# Reshaping an antibody against the major cold shock protein

The starting design is an antibody Fv whose loops sit across the strands and neighboring loops of its target, the major cold shock protein.

Target sequence: MAVGTVKWFNAEKGYGFIAPEDNSADVFVHFSAIQGNGFKELQENDRVEFETQDGPKGLQAANVTKL

Starting design: VH: QVQLVQSGAEVKKPGASVKVSCKASGYTFTDYAINWMRQAPGQGLEWMGWIWPKSGKTTYADKFQGRVTFTLDTSISTAYMELSRLRSDDTAVYYCARDDRETYGGLAYWGQGTLVTVSS VL: DVVMTQSPLSLPVTLGQPASISCRSSQSVTINPTYSLLHWYLQKPGQSPQLLIYLGSNRLSGVPDRFSGSGSGTDFTLKISRVEAEDVGVYYCMQTGLDPDTFGQGTKLEIK

Predicted starting complex, target first:
């Protein structure tokens, strides 16, 4: 599990980026990775906990939870 | 099933305005942005902008800023595009399309198009 | 604005033969090394455009597997392994990685 800050998230297109706290590379996040019910979105500067996984399109977030 | 149904063809004089409707069905209207495009006869697709129903936020392509307005009536799941101060080169087919989060902004669902003819 | 340049603009093809369409962007549309925000559409004669491929290479459900997309950064390719009569129309690439969203000028595929 890693912690980071949402750099930006486009709610209309359903994707954005998380800046990890350890200053590693920004991690792509798709809305489908966000935990919870209802309309899944993030806000700039939200603090999140997430897993990093290799996908066919490169590094991406999984199991994203707002802190 | 997702469907976008647009209003019928319009014939306008230069200087007039046109308002095209796009009625959505088969999904939660406020969960997806509506994009507007146009296509002049024999030409390619041109993006005009979008509206986000959840917030009412609009973004307009620079070319249309000040002449185009996107509005909504969420009670009937309908988006509108109004283009003012029409010129002959605004003659085009106008399309609405749903911005799909599942396809990362790919436009999987389009209206049938509305021909707007501007002639003197 | 990101300029999307397609080549060729006109593509006559013999039925059953392969076809290849290039799309080049004036700036990279690949975000976080491998996420290419580049989509392909087919507009058949008299119809609205239809989405074929999203994120450079992902086929939309119902699109035949003879269509494939590849590329990254600024260079993208749509391939049709065996052209069929129903493939006739104008193909557009579109980028959604940088505001504003922009389309290529189109490639008209015809059966010769």
């Amino acid at each position: 599990m890693a912690v980071g800050t949402v750099k930006w998230f486009n709610a209309e297109k359903g994707y954005g980026f998380i800046a990890p706290e350890d200053n590693s590379a920004d991690v792509f996040v798709h809305f489908s990775a966000i935990q919870g019910n209802g309309f899944k979105e993030l806000q700039e500067n939200d603090r999140v906990e997430f897993e990093t996984q290799d996908g066919p399109k490169g590094l991406q977030a999984a199991n994203v939870t707002k802190l | 099933q997702v469907q976008l149904v647009q209003s019928g063809a319009e014939v306008k004089k230069p200087g007039a305005s046109v308002k095209v409707s796009c009625k959505a069905s088969g999904y939660t209207f406020t969960d997806y942005a509506i994009n507007w495009m146009r296509q002049a006869p024999g030409q390619g697709l041109e993006w005009m902008g979008w509206i986000w129903p959840k917030s009412g936020k609009t973004t307009y392509a620079d070319k249309f800023q000040g002449r185009v307005t996107f509005t909504l009536d969420t009670s009937i799941s309908t988006a509108y595009m109004e283009l003012s101060r029409l010129r002959s080169d605004d003659t085009a087919v106008y399309y609405c399309a749903r911005d799909d989060r599942e396809t990362y902004g790919g436009l999987a669902y389009w209206g049938q198009g509305t021909l707007v003819t501007v002639s003197s | 604005d990101v300029v999307m340049t397609q080549s060729p603009l006109s593509l006559p093809v013999t039925l059953g033969q392969p076809a290849s369409i290039s799309c080049r962007s004036s700036q990279s549309v690949t975000i976080n090394p491998t996420y290419s925000l580049l989509h392909w559409y087919l507009q058949k004669p008299g119809q609205s455009p239809q989405l074929l491929i999203y994120l450079g290479s992902n086929r939309l459900s119902g699109v035949p597997d003879r269509f494939s997309g590849s590329g990254s950064g600024t260079d993208f390719t749509l391939k049709i392994s065996r052209v069929e009569a129903e493939d006739v129309g104008v193909y557009y690439c579109m980028q959604t990685g940088l505001d504003p969203d922009t389309f290529g000028q189109g490639t008209k595929l015809e059966i010769k």

Residues are numbered sequentially along each chain, not by an antibody scheme. Heavy Tyr104 and light CDR-L1 cover the target's aromatic patch of Tyr15, Phe17, Phe28 and His30. Heavy Arg101 lies beside target Phe31, while heavy CDR-H1 and CDR-H2 meet target Glu12 and Phe39. The light chain also reaches target Lys13 and Lys57.

All structures and binding outcomes here are computed predictions, not measurements. Each step makes one or more swaps in the parent sequence, meaning the best design so far.

## 1. Heavy p.Arg101Leu

Heavy p.Arg101Leu gives a poorer predicted binder. The arginine hydrogen-bonds to the backbone of target Ala11 and Lys40 and rests against Lys13, Gly14, Phe31 and Phe39. Leucine's side chain cannot form such bonds, a plausible cause, though the variant cannot be placed reliably on the target.

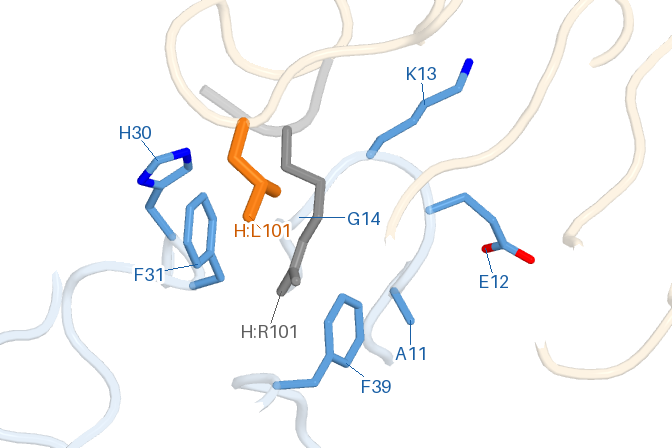
Heavy p.Arg101Leu laid onto the parent pose near target Ala11, Phe31 and Phe39, with the old side chain gray, the new one orange and target residues blue. Dashes in these pictures mark polar contacts in a single prediction; only those that persist from model to model count as bonds in the text.

## 2. Heavy p.Asp100Thr and light p.Leu37Phe

The predicted effect of heavy p.Asp100Thr with light p.Leu37Phe is negative. The aspartate only grazes target Lys13, and the leucine leans on target Tyr15. A phenyl ring might crowd that spot, but without a dependable pose neither swap can be blamed.

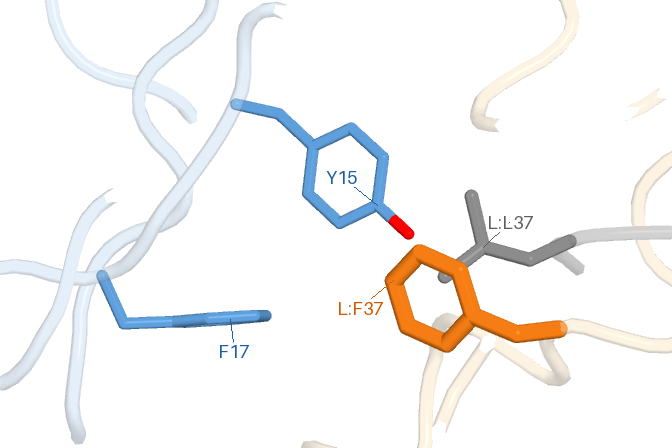
Light p.Leu37Phe beside target Tyr15 and Phe17.

## 3. Heavy p.Arg101Tyr

Predicted affinity falls with heavy p.Arg101Tyr, and no convincing pose emerges. A ring might seem suited to target Phe31 and Phe39, but tyrosine probably cannot reproduce arginine's hydrogen bonds to the target backbone.

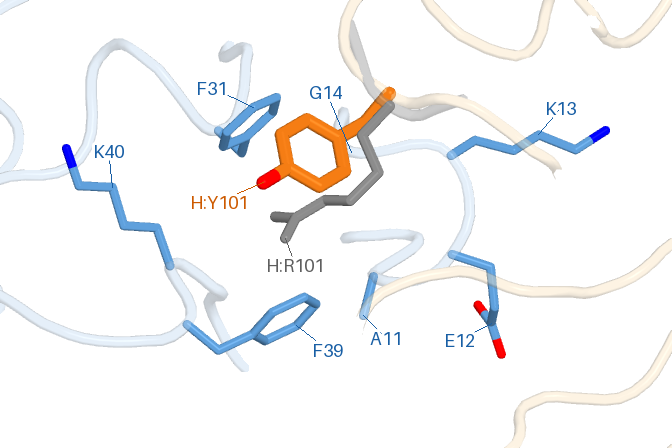
Heavy p.Arg101Tyr laid onto the parent pose, with target Ala11, Phe31, Phe39 and Lys40.

## 4. Heavy p.Asp99Arg and light p.Asn58Trp

Together, heavy p.Asp99Arg and light p.Asn58Trp make a far better predicted binder, which becomes the parent sequence.

Heavy Asp99 hardly reaches target Glu12 and Lys13. Arginine lies against both and forms a salt bridge with Glu12, despite the like charge of Lys13 nearby. At light position 58, a hydrogen bond to target Lys57 gives way to a broad ring against Pro56 and Lys57. Heavy Lys54 also gains a salt bridge to target Glu41. Charge pairing and extra packing may both contribute, but this step cannot separate them.

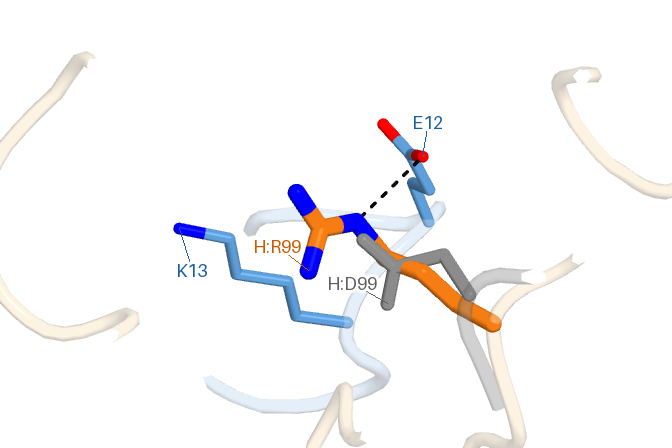
Heavy p.Asp99Arg with target Glu12 and Lys13.

## 5. Heavy p.Trp52Phe

Heavy p.Trp52Phe is predicted to be harmless but brings no gain, so it is not kept. Either ring rests on target Glu12, suggesting that the smaller one suffices. Heavy Lys54 loses its salt bridge to target Glu41 at no evident net cost.

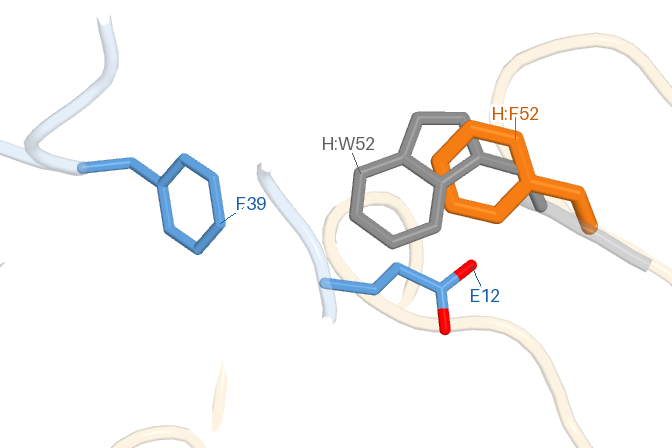
Heavy p.Trp52Phe near target Glu12 and Phe39.

## 6. Light p.Thr34Gly

Predicted affinity rises with light p.Thr34Gly, and the swap joins the parent sequence. The threonine has no lasting target contact, and glycine merely brushes target Lys57. Nearby, however, light Asn32 gains packing against target Phe28 and a hydrogen bond to the backbone of Leu59. Glycine's flexibility may let the loop settle more favorably.

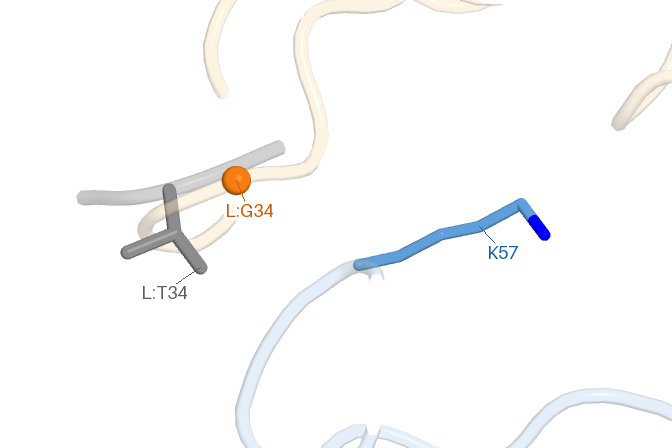
Light p.Thr34Gly next to target Lys57.

## 7. Light p.Tyr35Lys

Light p.Tyr35Lys leaves predicted affinity about level, and the parent sequence stays. Tyrosine touches target Phe28, Lys57 and Gly58 and bonds to the Gly58 backbone. Lysine keeps the Phe28 contact and hydrogen-bonds to target Gln60 and the backbone of Lys57 and Leu59, apparently an even trade.

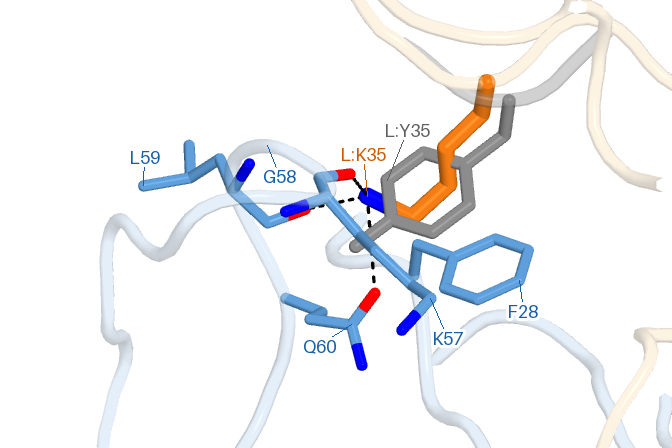
Light p.Tyr35Lys among target Phe28, Lys57, Gly58, Leu59 and Gln60.

## 8. Heavy p.Ala33Ser and heavy p.Arg101Asp

Combining heavy p.Ala33Ser and p.Arg101Asp is predicted to be very harmful, and the pose becomes uncertain. In the parent sequence, the alanine's backbone bonds to target Glu12, which the arginine also touches. A short, negative aspartate near that glutamate is the likelier problem, although the swaps are not separated.

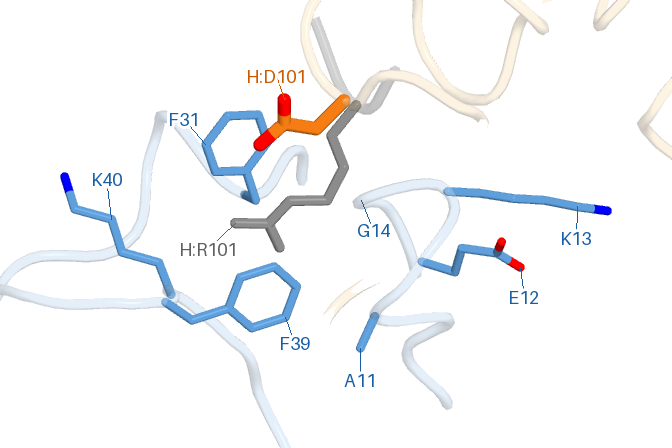
Heavy p.Arg101Asp laid onto the parent pose near target Glu12, Phe31 and Phe39.

## 9. Light p.Thr96Val and light p.Asp99Ser

The design with light p.Thr96Val and p.Asp99Ser is a poorer predicted binder. Valine keeps threonine's backbone bond to target Lys13, packs against it and adds a backbone bond to Tyr15. Serine, however, gives up aspartate's salt bridge to target Lys13, and heavy Arg101 loses its bond to target Ala11. These losses may outweigh the gains.

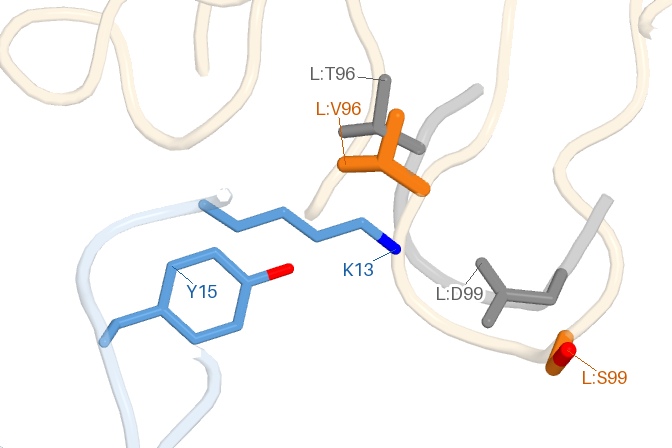
Light p.Thr96Val and p.Asp99Ser with target Lys13 and Tyr15.

## 10. Heavy p.Tyr104Trp and light p.Leu55Pro

Predicted affinity falls sharply with heavy p.Tyr104Trp and light p.Leu55Pro. The tyrosine spans target Tyr15, Phe28, His30 and Lys57, while tryptophan retains only Phe28 and His30. Proline drops leucine's contact with target Lys57 and may distort CDR-L2. Either swap could be responsible.

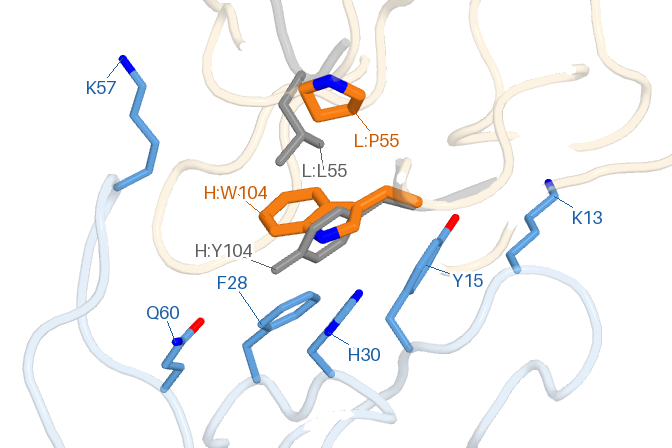
Heavy p.Tyr104Trp and light p.Leu55Pro with target Tyr15, Phe28, His30 and Lys57.

## 11. Heavy p.Asp31Ala and light p.Pro33Asp

Heavy p.Asp31Ala plus light p.Pro33Asp has a strongly negative predicted effect. Alanine preserves the contact with target Phe39, and the new aspartate loses only proline's faint touch on target Lys57 and Gly58. These contacts explain little. An indirect shift is possible, since heavy Tyr104 and light Tyr54 both leave target Lys57.

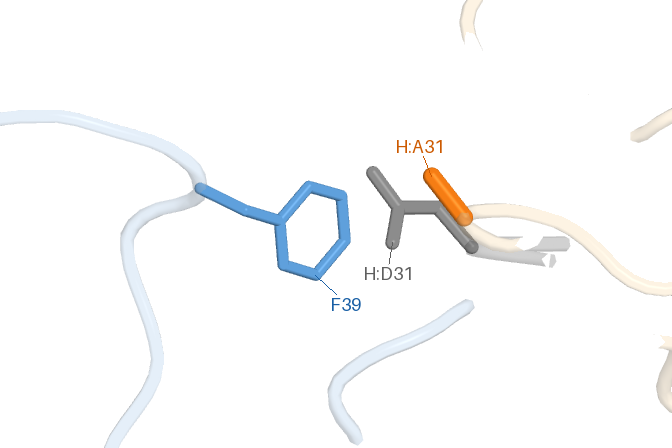
Heavy p.Asp31Ala beside target Phe39.

## 12. Heavy p.Arg101Ser and light p.Asn32Tyr

Heavy p.Arg101Ser with light p.Asn32Tyr yields a far poorer predicted binder, with no trustworthy pose. Serine is probably too short to replace arginine's network. Tyrosine may also disturb the asparagine's fit against target Phe17, Phe28 and Leu59, so the cause remains open.

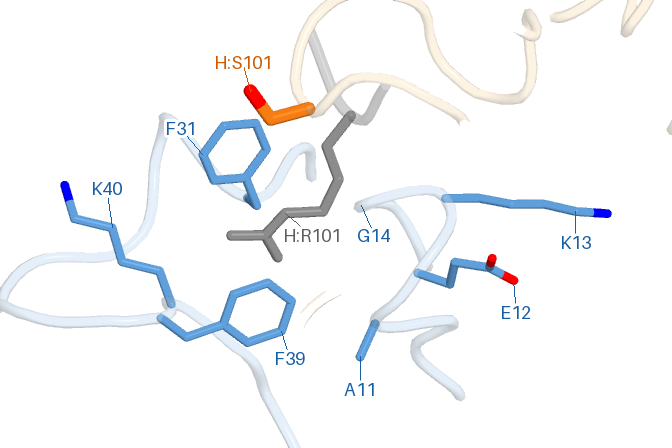
Heavy p.Arg101Ser laid onto the parent pose, with target Ala11, Phe31 and Lys40.

## 13. Heavy p.Arg101Trp

Heavy p.Arg101Trp is predicted to be severely harmful, and its placement is again unresolved. Bulk alone does not seem to replace arginine. All the replacements tried fit the idea that this site favors a long, flexible, positive side chain that donates hydrogen bonds to the target backbone.

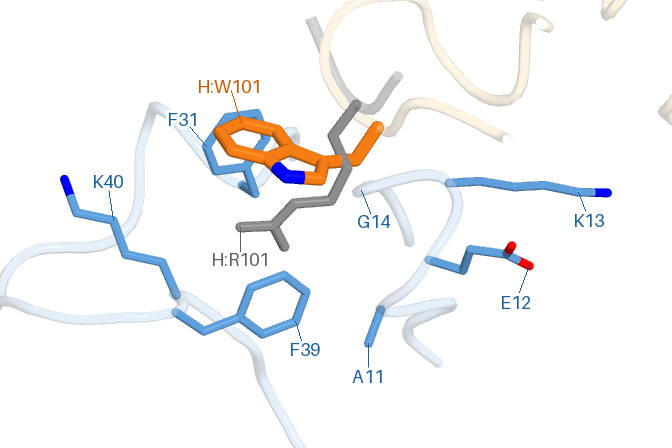
Heavy p.Arg101Trp laid onto the parent pose near target Ala11, Phe31, Phe39 and Lys40.

## 14. Heavy p.Ala33Ser and heavy p.Trp52Phe

The pairing of heavy p.Ala33Ser and p.Trp52Phe is predicted to be helpful, and both enter the parent sequence. Alanine bonds to target Glu12 only through its backbone, whereas serine, which adds a hydroxyl, both hydrogen-bonds to and packs against it. Phenylalanine touches target Ala11, Glu12 and Phe39, where tryptophan touches only Glu12.

Phenylalanine alone is neutral on the earlier parent sequence of step 5, so the gain may come from serine or from the combination.

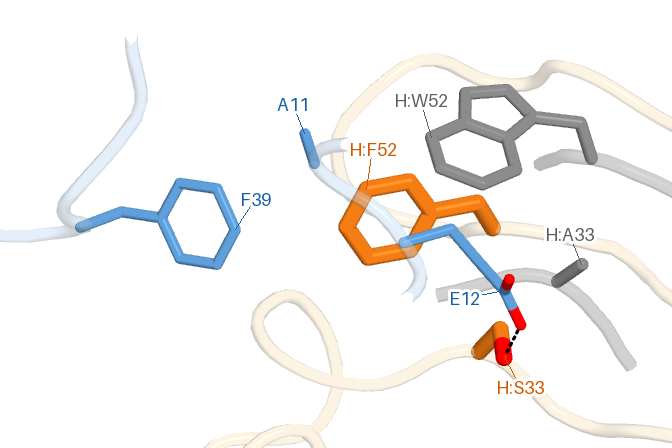
Heavy p.Trp52Phe and p.Ala33Ser with target Ala11, Glu12 and Phe39.

## 15. Heavy p.Phe52Ile and heavy p.Tyr104Leu

With heavy p.Phe52Ile and p.Tyr104Leu, predicted affinity falls steeply. Isoleucine keeps target Glu12 but loses Ala11 and Phe39. Leucine stays on the aromatic patch but loses target Lys57. Both swaps replace a ring with a smaller branched group, which probably covers less of the target.

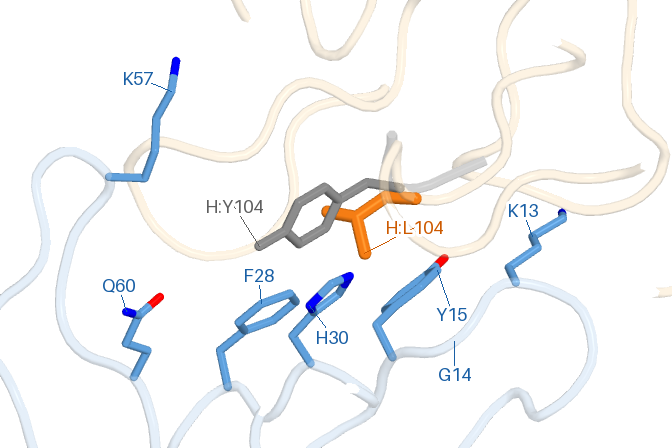
Heavy p.Tyr104Leu with target Tyr15, Phe28, His30 and Lys57.

## 16. Light p.Asn32Ser and light p.Thr96Ala

The predicted effect of light p.Asn32Ser and p.Thr96Ala is roughly neutral, and neither is kept. Serine holds target Phe17 but drops asparagine's contacts with Phe28 and Leu59. Alanine keeps the backbone bond to target Lys13 but not to Tyr15. The contacts gained in step 6 thus look dispensable here, which cautions against crediting them for that improvement.

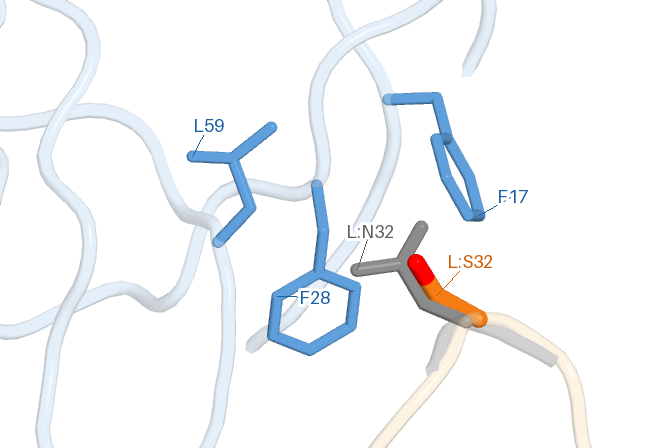
Light p.Asn32Ser near target Phe17, Phe28 and Leu59.

## 17. Heavy p.Tyr104Leu

On its own, heavy p.Tyr104Leu makes a far poorer predicted binder, so it could account for step 15. Leucine still meets target Tyr15, Phe28 and His30 but misses Lys57, and light Asn32 slips from target Phe28 and Leu59. Tyrosine's flat ring and longer, polar reach probably fit this surface more closely.

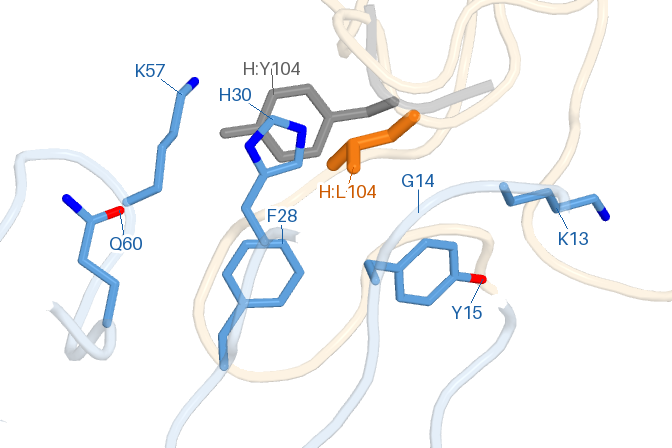
Heavy p.Tyr104Leu amid target Tyr15, Phe28, His30, Lys57 and Gln60.

## 18. Heavy p.Tyr104Glu and light p.Trp58Gln

Heavy p.Tyr104Glu with light p.Trp58Gln is predicted to be very harmful. Glutamate gains a hydrogen bond to target His30 but loses tyrosine's contacts with Phe28 and Lys57. Glutamine keeps target Lys57 but loses Pro56. Reduced packing and a charge pressed onto the aromatic patch may both contribute.

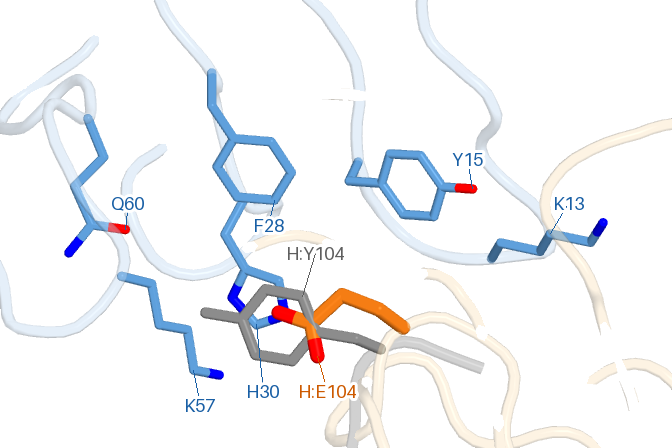
Heavy p.Tyr104Glu with target Tyr15, Phe28, His30 and Lys57.

## What this target wants

The best design comes from step 14 and is a far better predicted binder than the start, with a confidently modelled interface. It carries heavy p.Ala33Ser, p.Trp52Phe and p.Asp99Arg, plus light p.Thr34Gly and p.Asn58Trp.

Final design: VH: QVQLVQSGAEVKKPGASVKVSCKASGYTFTDYSINWMRQAPGQGLEWMGWIFPKSGKTTYADKFQGRVTFTLDTSISTAYMELSRLRSDDTAVYYCARRDRETYGGLAYWGQGTLVTVSS VL: DVVMTQSPLSLPVTLGQPASISCRSSQSVTINPGYSLLHWYLQKPGQSPQLLIYLGSWRLSGVPDRFSGSGSGTDFTLKISRVEAEDVGVYYCMQTGLDPDTFGQGTKLEIK

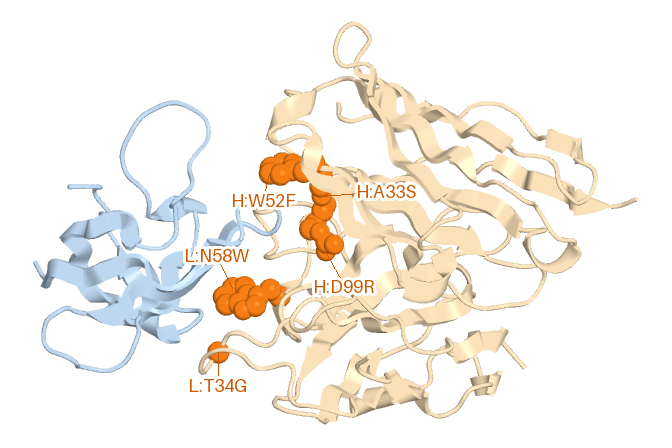
The final complex, with the target pale blue, the binder pale orange and side chains that differ from the start as orange spheres.

The predictions favor anchoring CDR-H3 with arginine at heavy 101, bonded to the backbone of target Ala11 and Lys40, and tyrosine at heavy 104, reaching from the aromatic patch to target Lys57.

Around target Glu12 and Lys13, they favor complementary charges: heavy Arg99 for the glutamate, and light Asp99 and Asp101 for the lysine. Small, polar heavy Ser33 and aromatic heavy Phe52 complete that side. On the other, they favor a broad ring at light 58 against target Pro56 and Lys57, and glycine at light 34. Apart from the glycine, support for these choices comes from paired swaps or modelled contacts alone.

There is some freedom in the light chain, which tolerates lysine at 35, or serine at 32 together with alanine at 96. The predictions argue most directly against replacing heavy Arg101 or trading heavy Tyr104 for leucine. Less directly, they disfavor a bulkier or acidic residue at heavy 104, removing the charge of light Asp99, and adding proline at light 55 or removing it at light 33.